# An antibody Fv against the Luteococcus chaperone TorD

The target was chaperone protein TorD from Luteococcus, a putative oxidoreductase component of anaerobic dehydrogenases.

Target sequence: MSVETDEEGMARSAAALRVLSTFVSAPAKAEVLDRIRSAEWLEGWPMERTEVCRAGLDLWARSAEVGEDADAVAADHARLVGGPGRVAVHPYESVHRSVEGLLFDEQTLEVRAAYAEFGLAAPHLNRAPDDHLSLELEFVAKLSERWLDATTDQERMRLASGRERFLAEHLLQWGPNFFDALGRDAGTHFHHGLALLGVDTLVQLGAGAQP

Starting Fv, with VH and VL each numbered sequentially: VH: DVQLQESGPSLVKPSQTLSLTCSVTGDSVAAMYWSWIRKFPGNRLEYMGYVSLLGKPYYNPSLKSRISITRDTSKNQYYLDLNSVTTEDTATYYCANPNDDYWGQGTLVTVSA VL: DIVLTQSPATLSVTPGNSVSLSCRASQSVSDRLHWYQQKSHESPRLLIKFATMRESGIPSRFSGSGSGTDFTLSINSVETEDFGMYFCQQDKDYVGTFGGGTKLEIK

Predicted structure:
């Protein structure tokens, strides 16, 4: 693979992962919704166009067409992942992977250690679990961005290795299943589209991660 | 617009495998989850299982040892295989995505000697 | 498994009157309770999802209420086109379950 191919792939995936992290973390505000559902913005989606990718982008266009407003999107987000109390799809790795499905389990500590290896920490250390999907997506995006900015081959190799290890051991172990469940339970075309883009992006990352 | 069409045999002998195909048009089979649901004589519905966006199957526990749901994205189809059928499996079989209100017209399958 | 019990099994009503159909879950399903209609020789049709969210194109005379274990589908001023079977369905678990149905018939 050429260095230019790796750089393009890193840049595209970093951009997509940032978008996914943003909308997993919080509901889209009105002005953001109008922009991201526009034809111009959707045309610029960074990942390669697979059938699933196109379906996800079409759902975001459909979300605008049927008039899903910021209040509807916010209510759906709260029900799905972000609200107080019980949510439809729990956004923590340890809930999906631990034997008892509990917060603050083995995976939380492993994720914390992975962040610390690269000088990073969750914003609410010891008060909220480190293994929230939005944080894991952001971590991979940050490693990709640092790889693009790296000035030595040794630094690039360290970042690529850490990125590949985190994908294999954490994000890809549960992230595709999270977005799969999100798509099943989505009450809006917006979150259905987010789920398809999430599945597609992570599947593309898994295919590119194979040695 | 999304449309679903069931196809397969209308008569199956006991102990055989019931195999049905659902053909999907208007969207990719990979863009949604897809279910098999059956209606028994007497109007009781049973959710048999579904295949997810990832192609991962989920089955009704009462059928788990006998059921297989798979998909083929190149043909835009998904399938039901139900092994070791008995007369109690006589029903109208629907392919569906019930949460998005997509249903086939249903196909009656009779299991008899 | 979560068992859904619908009552009554049959409900006879004169068009223009209002009715309520009951669905009780054997354990809490939170708001993950959906209502379907099925008329003779037709496929099921989604009416209400997540206990209270009326599906696009469903007349406003249909409404859903409840949470946890007790759910109600209400039809205000029943019309002749409303006769048929009504099913509740839960999907708290990955593969959900249906209730036994309520037949709505003309009195």
């Amino acid at each position: 693979m050429s260095v230019e191919t790796d750089e393009e792939g890193m840049a595209r995936s970093a951009a997509a992962l940032r978008v996914l992290s943003t909308f997993v973390s919080a509901p889209a505000k009105a002005e953001v919704l109008d922009r991201i559902r526009s034809a111009e913005w959707l045309e610029g989606w960074p990942m390669e166009r697979t059938e699933v990718c196109r379906a996800g982008l079409d759902l975001w266009a459909r979300s605008a067409e049927v008039g899903e407003d910021a209040d509807a999107v916010a209510a759906d987000h709260a029900r799905l992942v972000g609200g107080p109390g019980r949510v439809a799809v729990h956004p923590y790795e340890s809930v999906h992977r631990s034997v008892e499905g509990l917060l603050f389990d083995e995976q939380t500590l492993e994720v914390r250690a992975a962040y610390a290896e690269f000088g990073l920490a969750a914003p609410h250390l010891n008060r909220a679990p480190d293994d929230h999907l939005s944080l894991e997506l952001e971590f991979v995006a940050k490693l990709s961005e640092r790889w693009l900015d790296a000035t030595t081959d040794q630094e690039r190799m360290r970042l690529a290795s850490g990125r590949e290890r985190f994908l294999a051991e954490h994000l890809l172990q549960w992230g595709p299943n999270f977005f799969d469940a999100l798509g099943r339970d989505a009450g809006t075309h917006f979150h259905h589209g987010l789920a398809l883009l999430g599945v597609d992006t992570l599947v593309q990352l898994g295919a590119g991660a194979q040695p | 617009d999304v449309q679903l069409q069931e196809s397969g045999p209308s008569l199956v002998k006991p102990s055989q495998t019931l195999s049905l195909t659902c053909s999907v048009t208007g969207d990719s089979v990979a863009a949604m989850y897809w279910s098999w649901i059956r209606k028994f004589p007497g109007n009781r519905l049973e959710y048999m299982g579904y295949v997810s966006l990832l192609g991962k199957p989920y089955y009704n526990p009462s059928l788990k040892s006998r059921i297989s749901i798979t998909r083929d994205t190149s043909k835009n189809q998904y399938y039901l295989d139900l092994n070791s059928v008995t007369t109690e499996d006589t029903a109208t079989y629907y392919c569906a995505n019930p949460n998005d209100d997509y249903w086939g017209q249903g196909t009656l399958v009779t299991v008899s000697a | 498994d979560i068992v859904l019990t619908q009552s009554p099994a049959t409900l006879s009503v004169t068009p223009g009157n209002s009715v309520s159909l009951s669905c009780r879950a054997s354990q809490s399903v939170s708001d993950r309770l959906h209502w379907y209609q099925q008329k003779s020789h037709e496929s099921p049709r989604l009416l209400i999802k997540f206990a209270t969210m009326r599906e696009s194109g469903i007349p406003s005379r249909f409404s859903g209420s409840g949470s946890g274990t007790d759910f109600t589908l209400s039809i205000n001023s029943v019309e002749t086109e409303d006769f048929g079977m009504y099913f509740c369905q839960q999907d708290k678990d990955y593969v959900g379950t249906f209730g036994g149905g309520t037949k709505l018939e003309i009195k």

All structures and effects described here were predicted by computation, and none was measured by experiment.

## CDR-H1 and CDR-L2

Against the target, the VH A30→E variant was predicted to perform about on par with the starting design. The alanine, in CDR-H1, had only grazed target V52, and the longer glutamate packed against it. That extra contact brought no clear benefit, and A30 stayed.

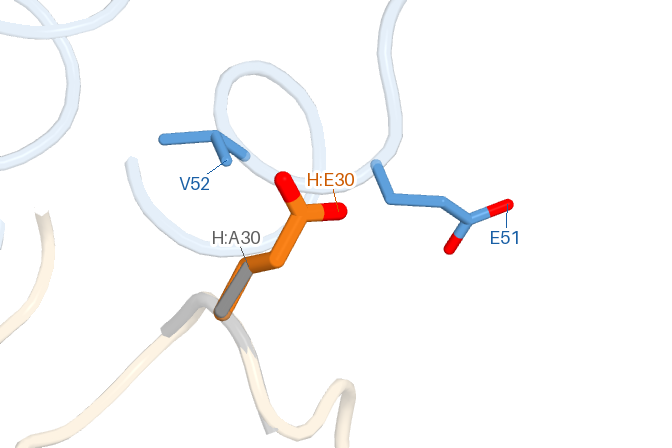
VH A30→E beside target E51 and V52, with the old side chain in gray, the new one in orange and target residues in blue. In every panel, a dashed line is a polar contact in that particular model; some don't hold up in repeat predictions, and the text doesn't count them.

VH Y33→S, in the same loop, weakened predicted binding. The tyrosine had packed against target R184, whereas serine hardly reached it. An aromatic ring offers a broad face for an arginine to lie on, and keeping only a hydroxyl was apparently no substitute.

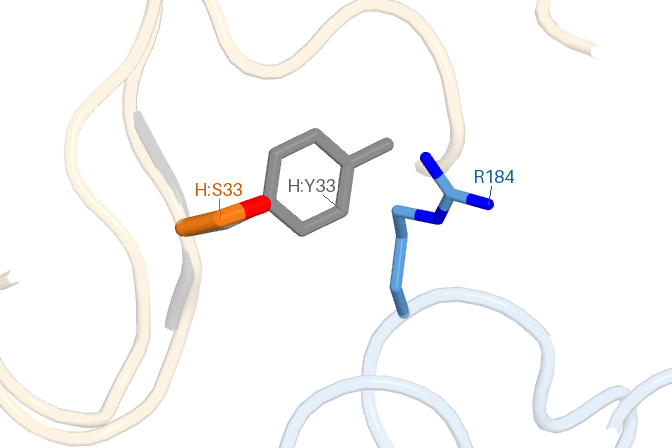
VH Y33→S with target R184.

Next came VL F50→P in CDR-L2, which hurt binding in the model. The phenylalanine had rested against target R79 and D185, and proline made no lasting contact. The lost packing was the likely cost, although proline may also have constrained the loop backbone.

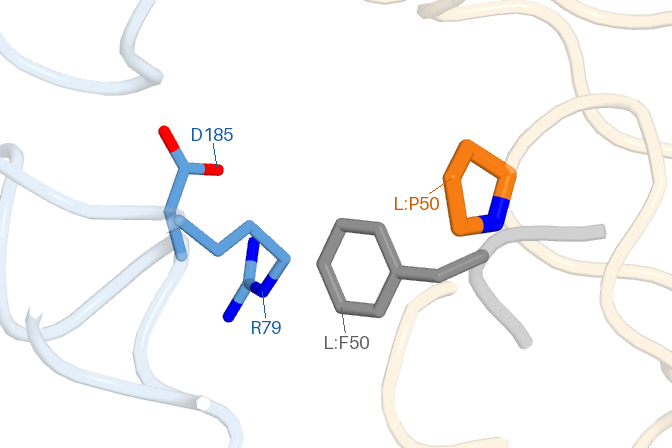
VL F50→P with target R79 and D185.

With VH A31→E in CDR-H1, the complex was expected to be far less stable. The alanine had hydrogen-bonded to target H192 through its backbone, and with glutamate the Fv could not be placed reliably on the target. A backbone bond needs no particular side chain, so the trouble may have been fitting a larger, charged group near target V52, A55 and L196.

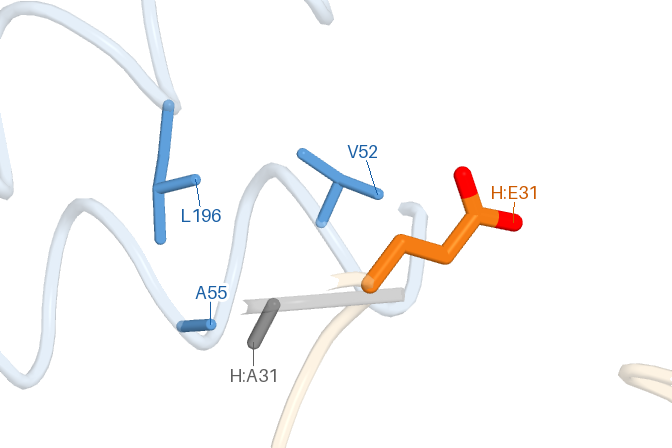
VH A31→E with target V52, A55 and L196.

When VH A31→L was put in instead, predicted affinity fell steeply. Again no dependable binding arrangement emerged to replace the one in which the alanine backbone met target H192. Leucine is uncharged and should suit nonpolar neighbours, so the two variants together pointed to size as the limit. A31 was retained.

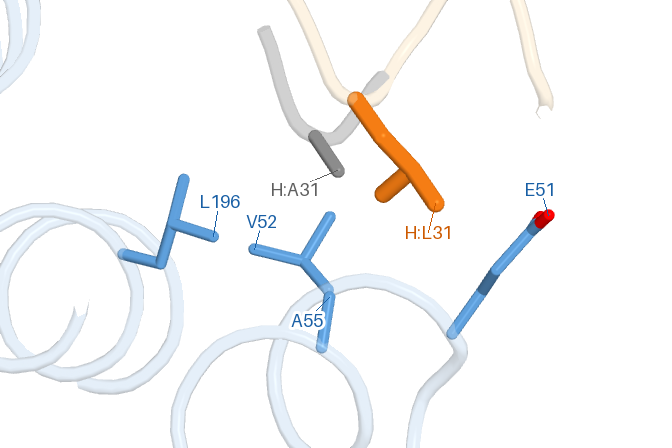
VH A31→L with target E51, V52, A55 and L196.

VH Y33→E left the Fv a weaker binder by prediction. Glutamate could in principle have paired with target R184, where the tyrosine had packed, but the position of the Fv became uncertain. Taken with the serine variant, this suggested that the site needed the ring more than an opposite charge. The starting design remained the running best.

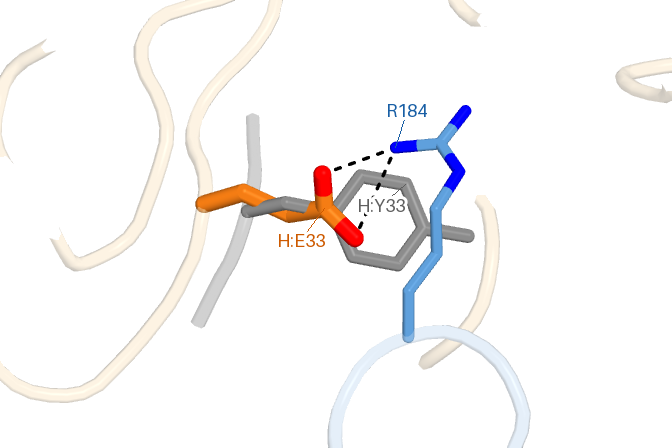
VH Y33→E with target R184.

## CDR-L3 and CDR-L1 near target R86 and D185

The VL D91→A variant, in CDR-L3, was predicted to perform worse than the running best. The aspartate had packed against target R184 while lying close to the like charge of target D185. Alanine removed that possible repulsion but kept only a faint contact with R184. Elsewhere, VL R32 gained packing on target A88 and VH L54 lost its contact with target V199. An acid beside R184 seemed to be worth its awkward neighbour.

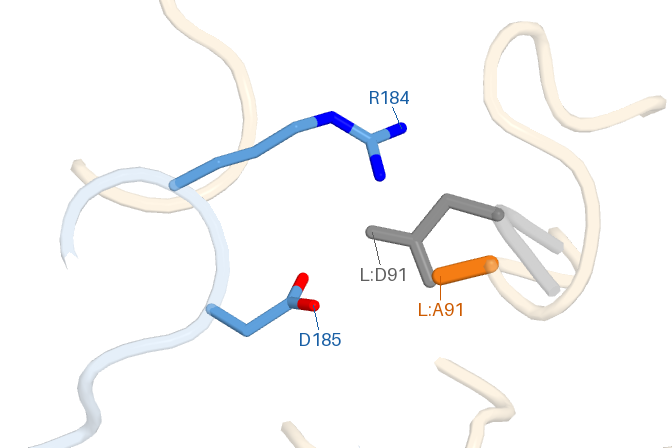
VL D91→A with target R184 and D185.

VL K92→D, one position along, strengthened predicted binding. The lysine had made no consistent contact with the target, while the aspartate formed a salt bridge with target R86. Reversing the charge both supplied a partner for that arginine and removed a positive group from its vicinity, and either could have helped. This variant became the running best.

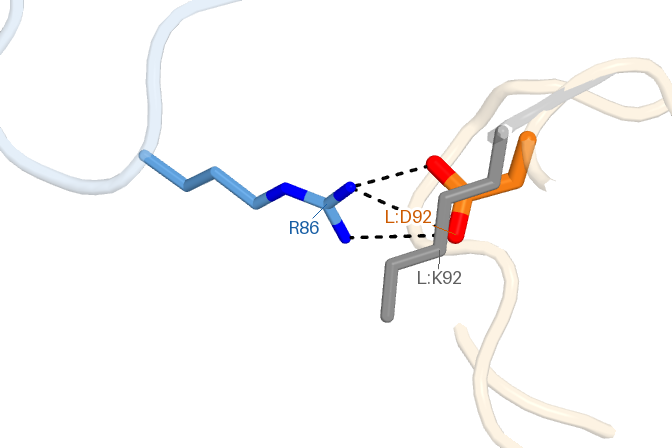
VL K92→D with target R86.

In CDR-L1, VL R32→H hurt modelled binding. The arginine had formed a salt bridge with target D185, despite sitting near the positive charge of target R79. Histidine, shorter and mostly neutral, only brushed target A88 and D185. Losing the bridge probably outweighed any relief from repulsion, and R32 stayed.

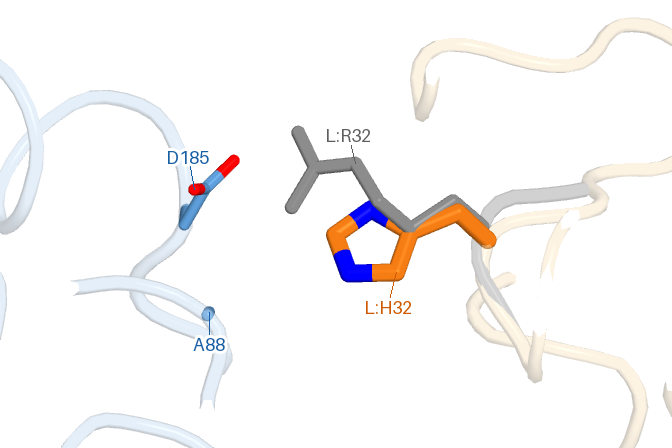
VL R32→H with target A88 and D185.

## CDR-H2 and the VL loops

Once the Fv acquired VH L54→F in CDR-H2, the complex was predicted to be much less stable. The leucine had packed against P176, N177 and D180 on a target helix. With phenylalanine, no trustworthy model of the complex was obtained. Both side chains are hydrophobic, so the larger, rigid ring was probably the wrong shape for this surface.

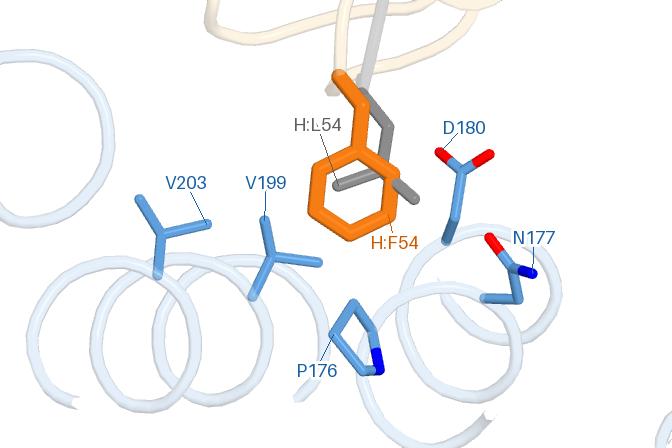
VH L54→F with target P176, N177, D180, V199 and V203.

With VL F50→D in CDR-L2, computed affinity fell. The packing against target R79 and D185 disappeared, and aspartate found no stable partner, not even the oppositely charged R79. Since proline had lost the same contacts, the simplest reading was that this position needed the reach and surface of the ring.

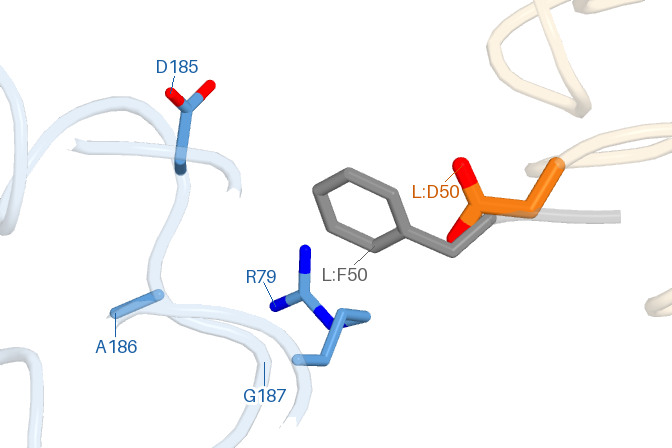
VL F50→D with target R79, D185, A186 and G187.

VL D92→T left the Fv about as good a predicted binder as the running best. The salt bridge to target R86 was gone, and threonine made no persistent contact in its place. The earlier gain may therefore have owed more to removing the lysine than to forming the bridge. D92 was carried forward.

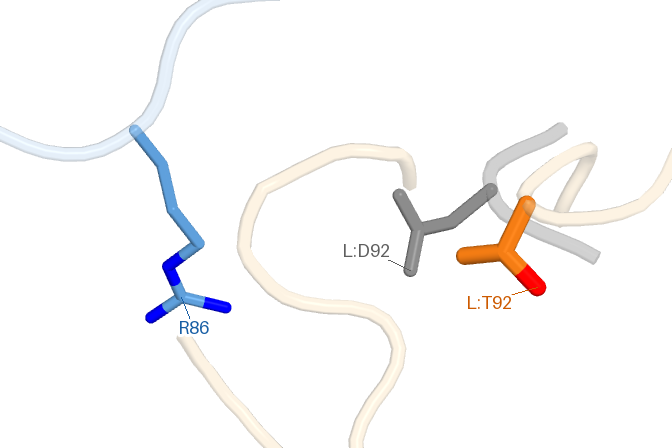
VL D92→T with target R86.

The VH K56→T variant, in CDR-H2, performed far worse than the running best in the predictions. The lysine had hydrogen-bonded to target N177, and the shorter threonine did not stay in touch with the target. Lost reach was a plausible cause, though a single hydrogen bond did not fully account for so large a drop. K56 was kept.

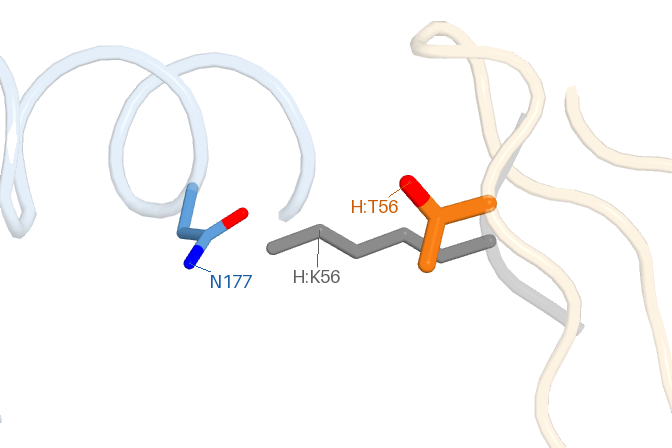
VH K56→T with target N177.

VL S30→Y, in CDR-L1, strengthened modelled binding. Serine had made only glancing contact with target R86, while tyrosine packed against it. The ring probably gave the arginine a broad surface to rest on, much as VH Y33 did for target R184. The variant, carrying both VL D92 and Y30, became the running best.

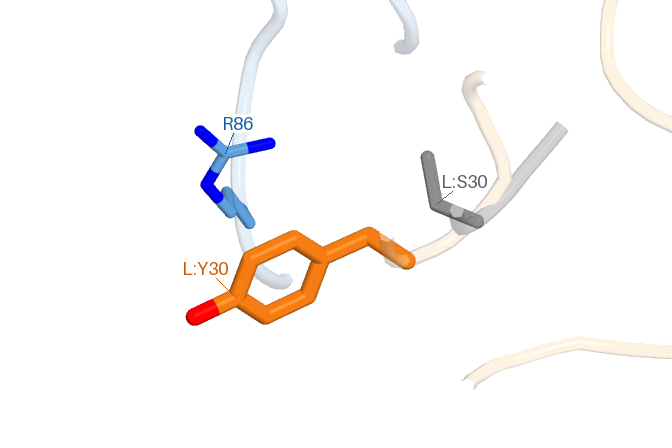
VL S30→Y with target R86.

## CDR-H1 beside the contact surface

VH W34→S helped predicted binding by a large margin. Neither the tryptophan nor the serine held a steady contact with the target. The changes appeared elsewhere: framework residue VL K49 gained a hydrogen bond to the backbone of target G187, and VL R32 came close to the like charge of target R184. Removing a bulky side chain may have let the loops or the whole Fv settle differently, but the contacts alone did not explain the size of the gain. The substitution was kept.

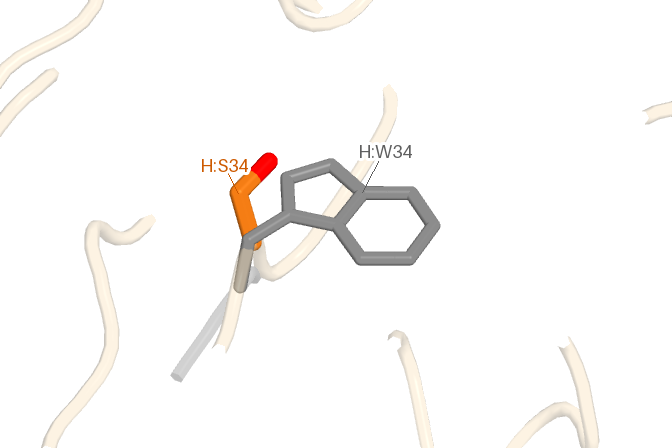
VH W34→S, with no target residue close enough to be drawn.

## The interface as a whole

The best design combined VL K92→D, VL S30→Y and VH W34→S. It was predicted to bind far better than the starting Fv, and its interface was modelled with confidence.

Final Fv: VH: DVQLQESGPSLVKPSQTLSLTCSVTGDSVAAMYSSWIRKFPGNRLEYMGYVSLLGKPYYNPSLKSRISITRDTSKNQYYLDLNSVTTEDTATYYCANPNDDYWGQGTLVTVSA VL: DIVLTQSPATLSVTPGNSVSLSCRASQSVYDRLHWYQQKSHESPRLLIKFATMRESGIPSRFSGSGSGTDFTLSINSVETEDFGMYFCQQDDDYVGTFGGGTKLEIK

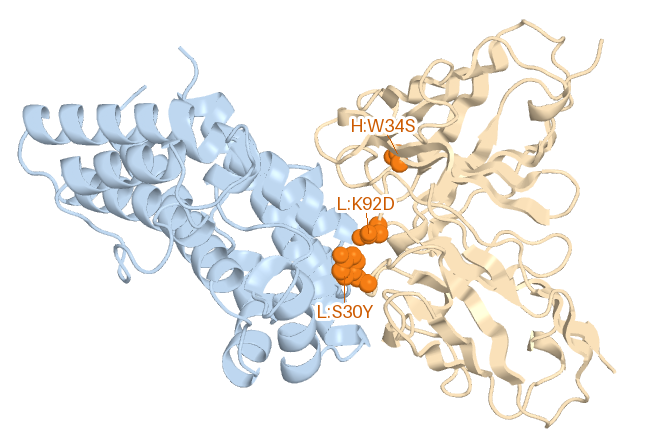
The whole final complex, with the target in pale blue, the Fv in pale orange and the side chains that differ from the start as orange spheres.

The final interface centred on target D180, R184 and D185. D180 took hydrogen bonds from VH S52 and the VH L53 backbone. R184 packed against VH Y33 and Y50, formed a salt bridge with VL D91, and hydrogen-bonded through its backbone to VH Y33 and N99. D185 paired with VL R32. Target H192 now bonded to VH D100, and the earlier bonds from VH A31 and K56 were no longer evident, so the contacts of those two residues are less certain guides.

For this target, the predictions favored aromatic rings against its arginines: VH Y33 on R184, VL F50 on R79 and VL Y30 on R86. They also favored an acid at VL 91 and arginine at VL 32, even with like charges nearby. In VH, they preferred alanine at 31, serine over tryptophan at 34, leucine at 54 and lysine at 56. VL 92 accepted aspartate or threonine, and VH 30 alanine or glutamate. They argued against lysine at VL 92, extra bulk at VH 31 or 54, and trading the ring at VH 33 or VL 50 for a smaller side chain, even one whose charge complemented the neighbouring arginine.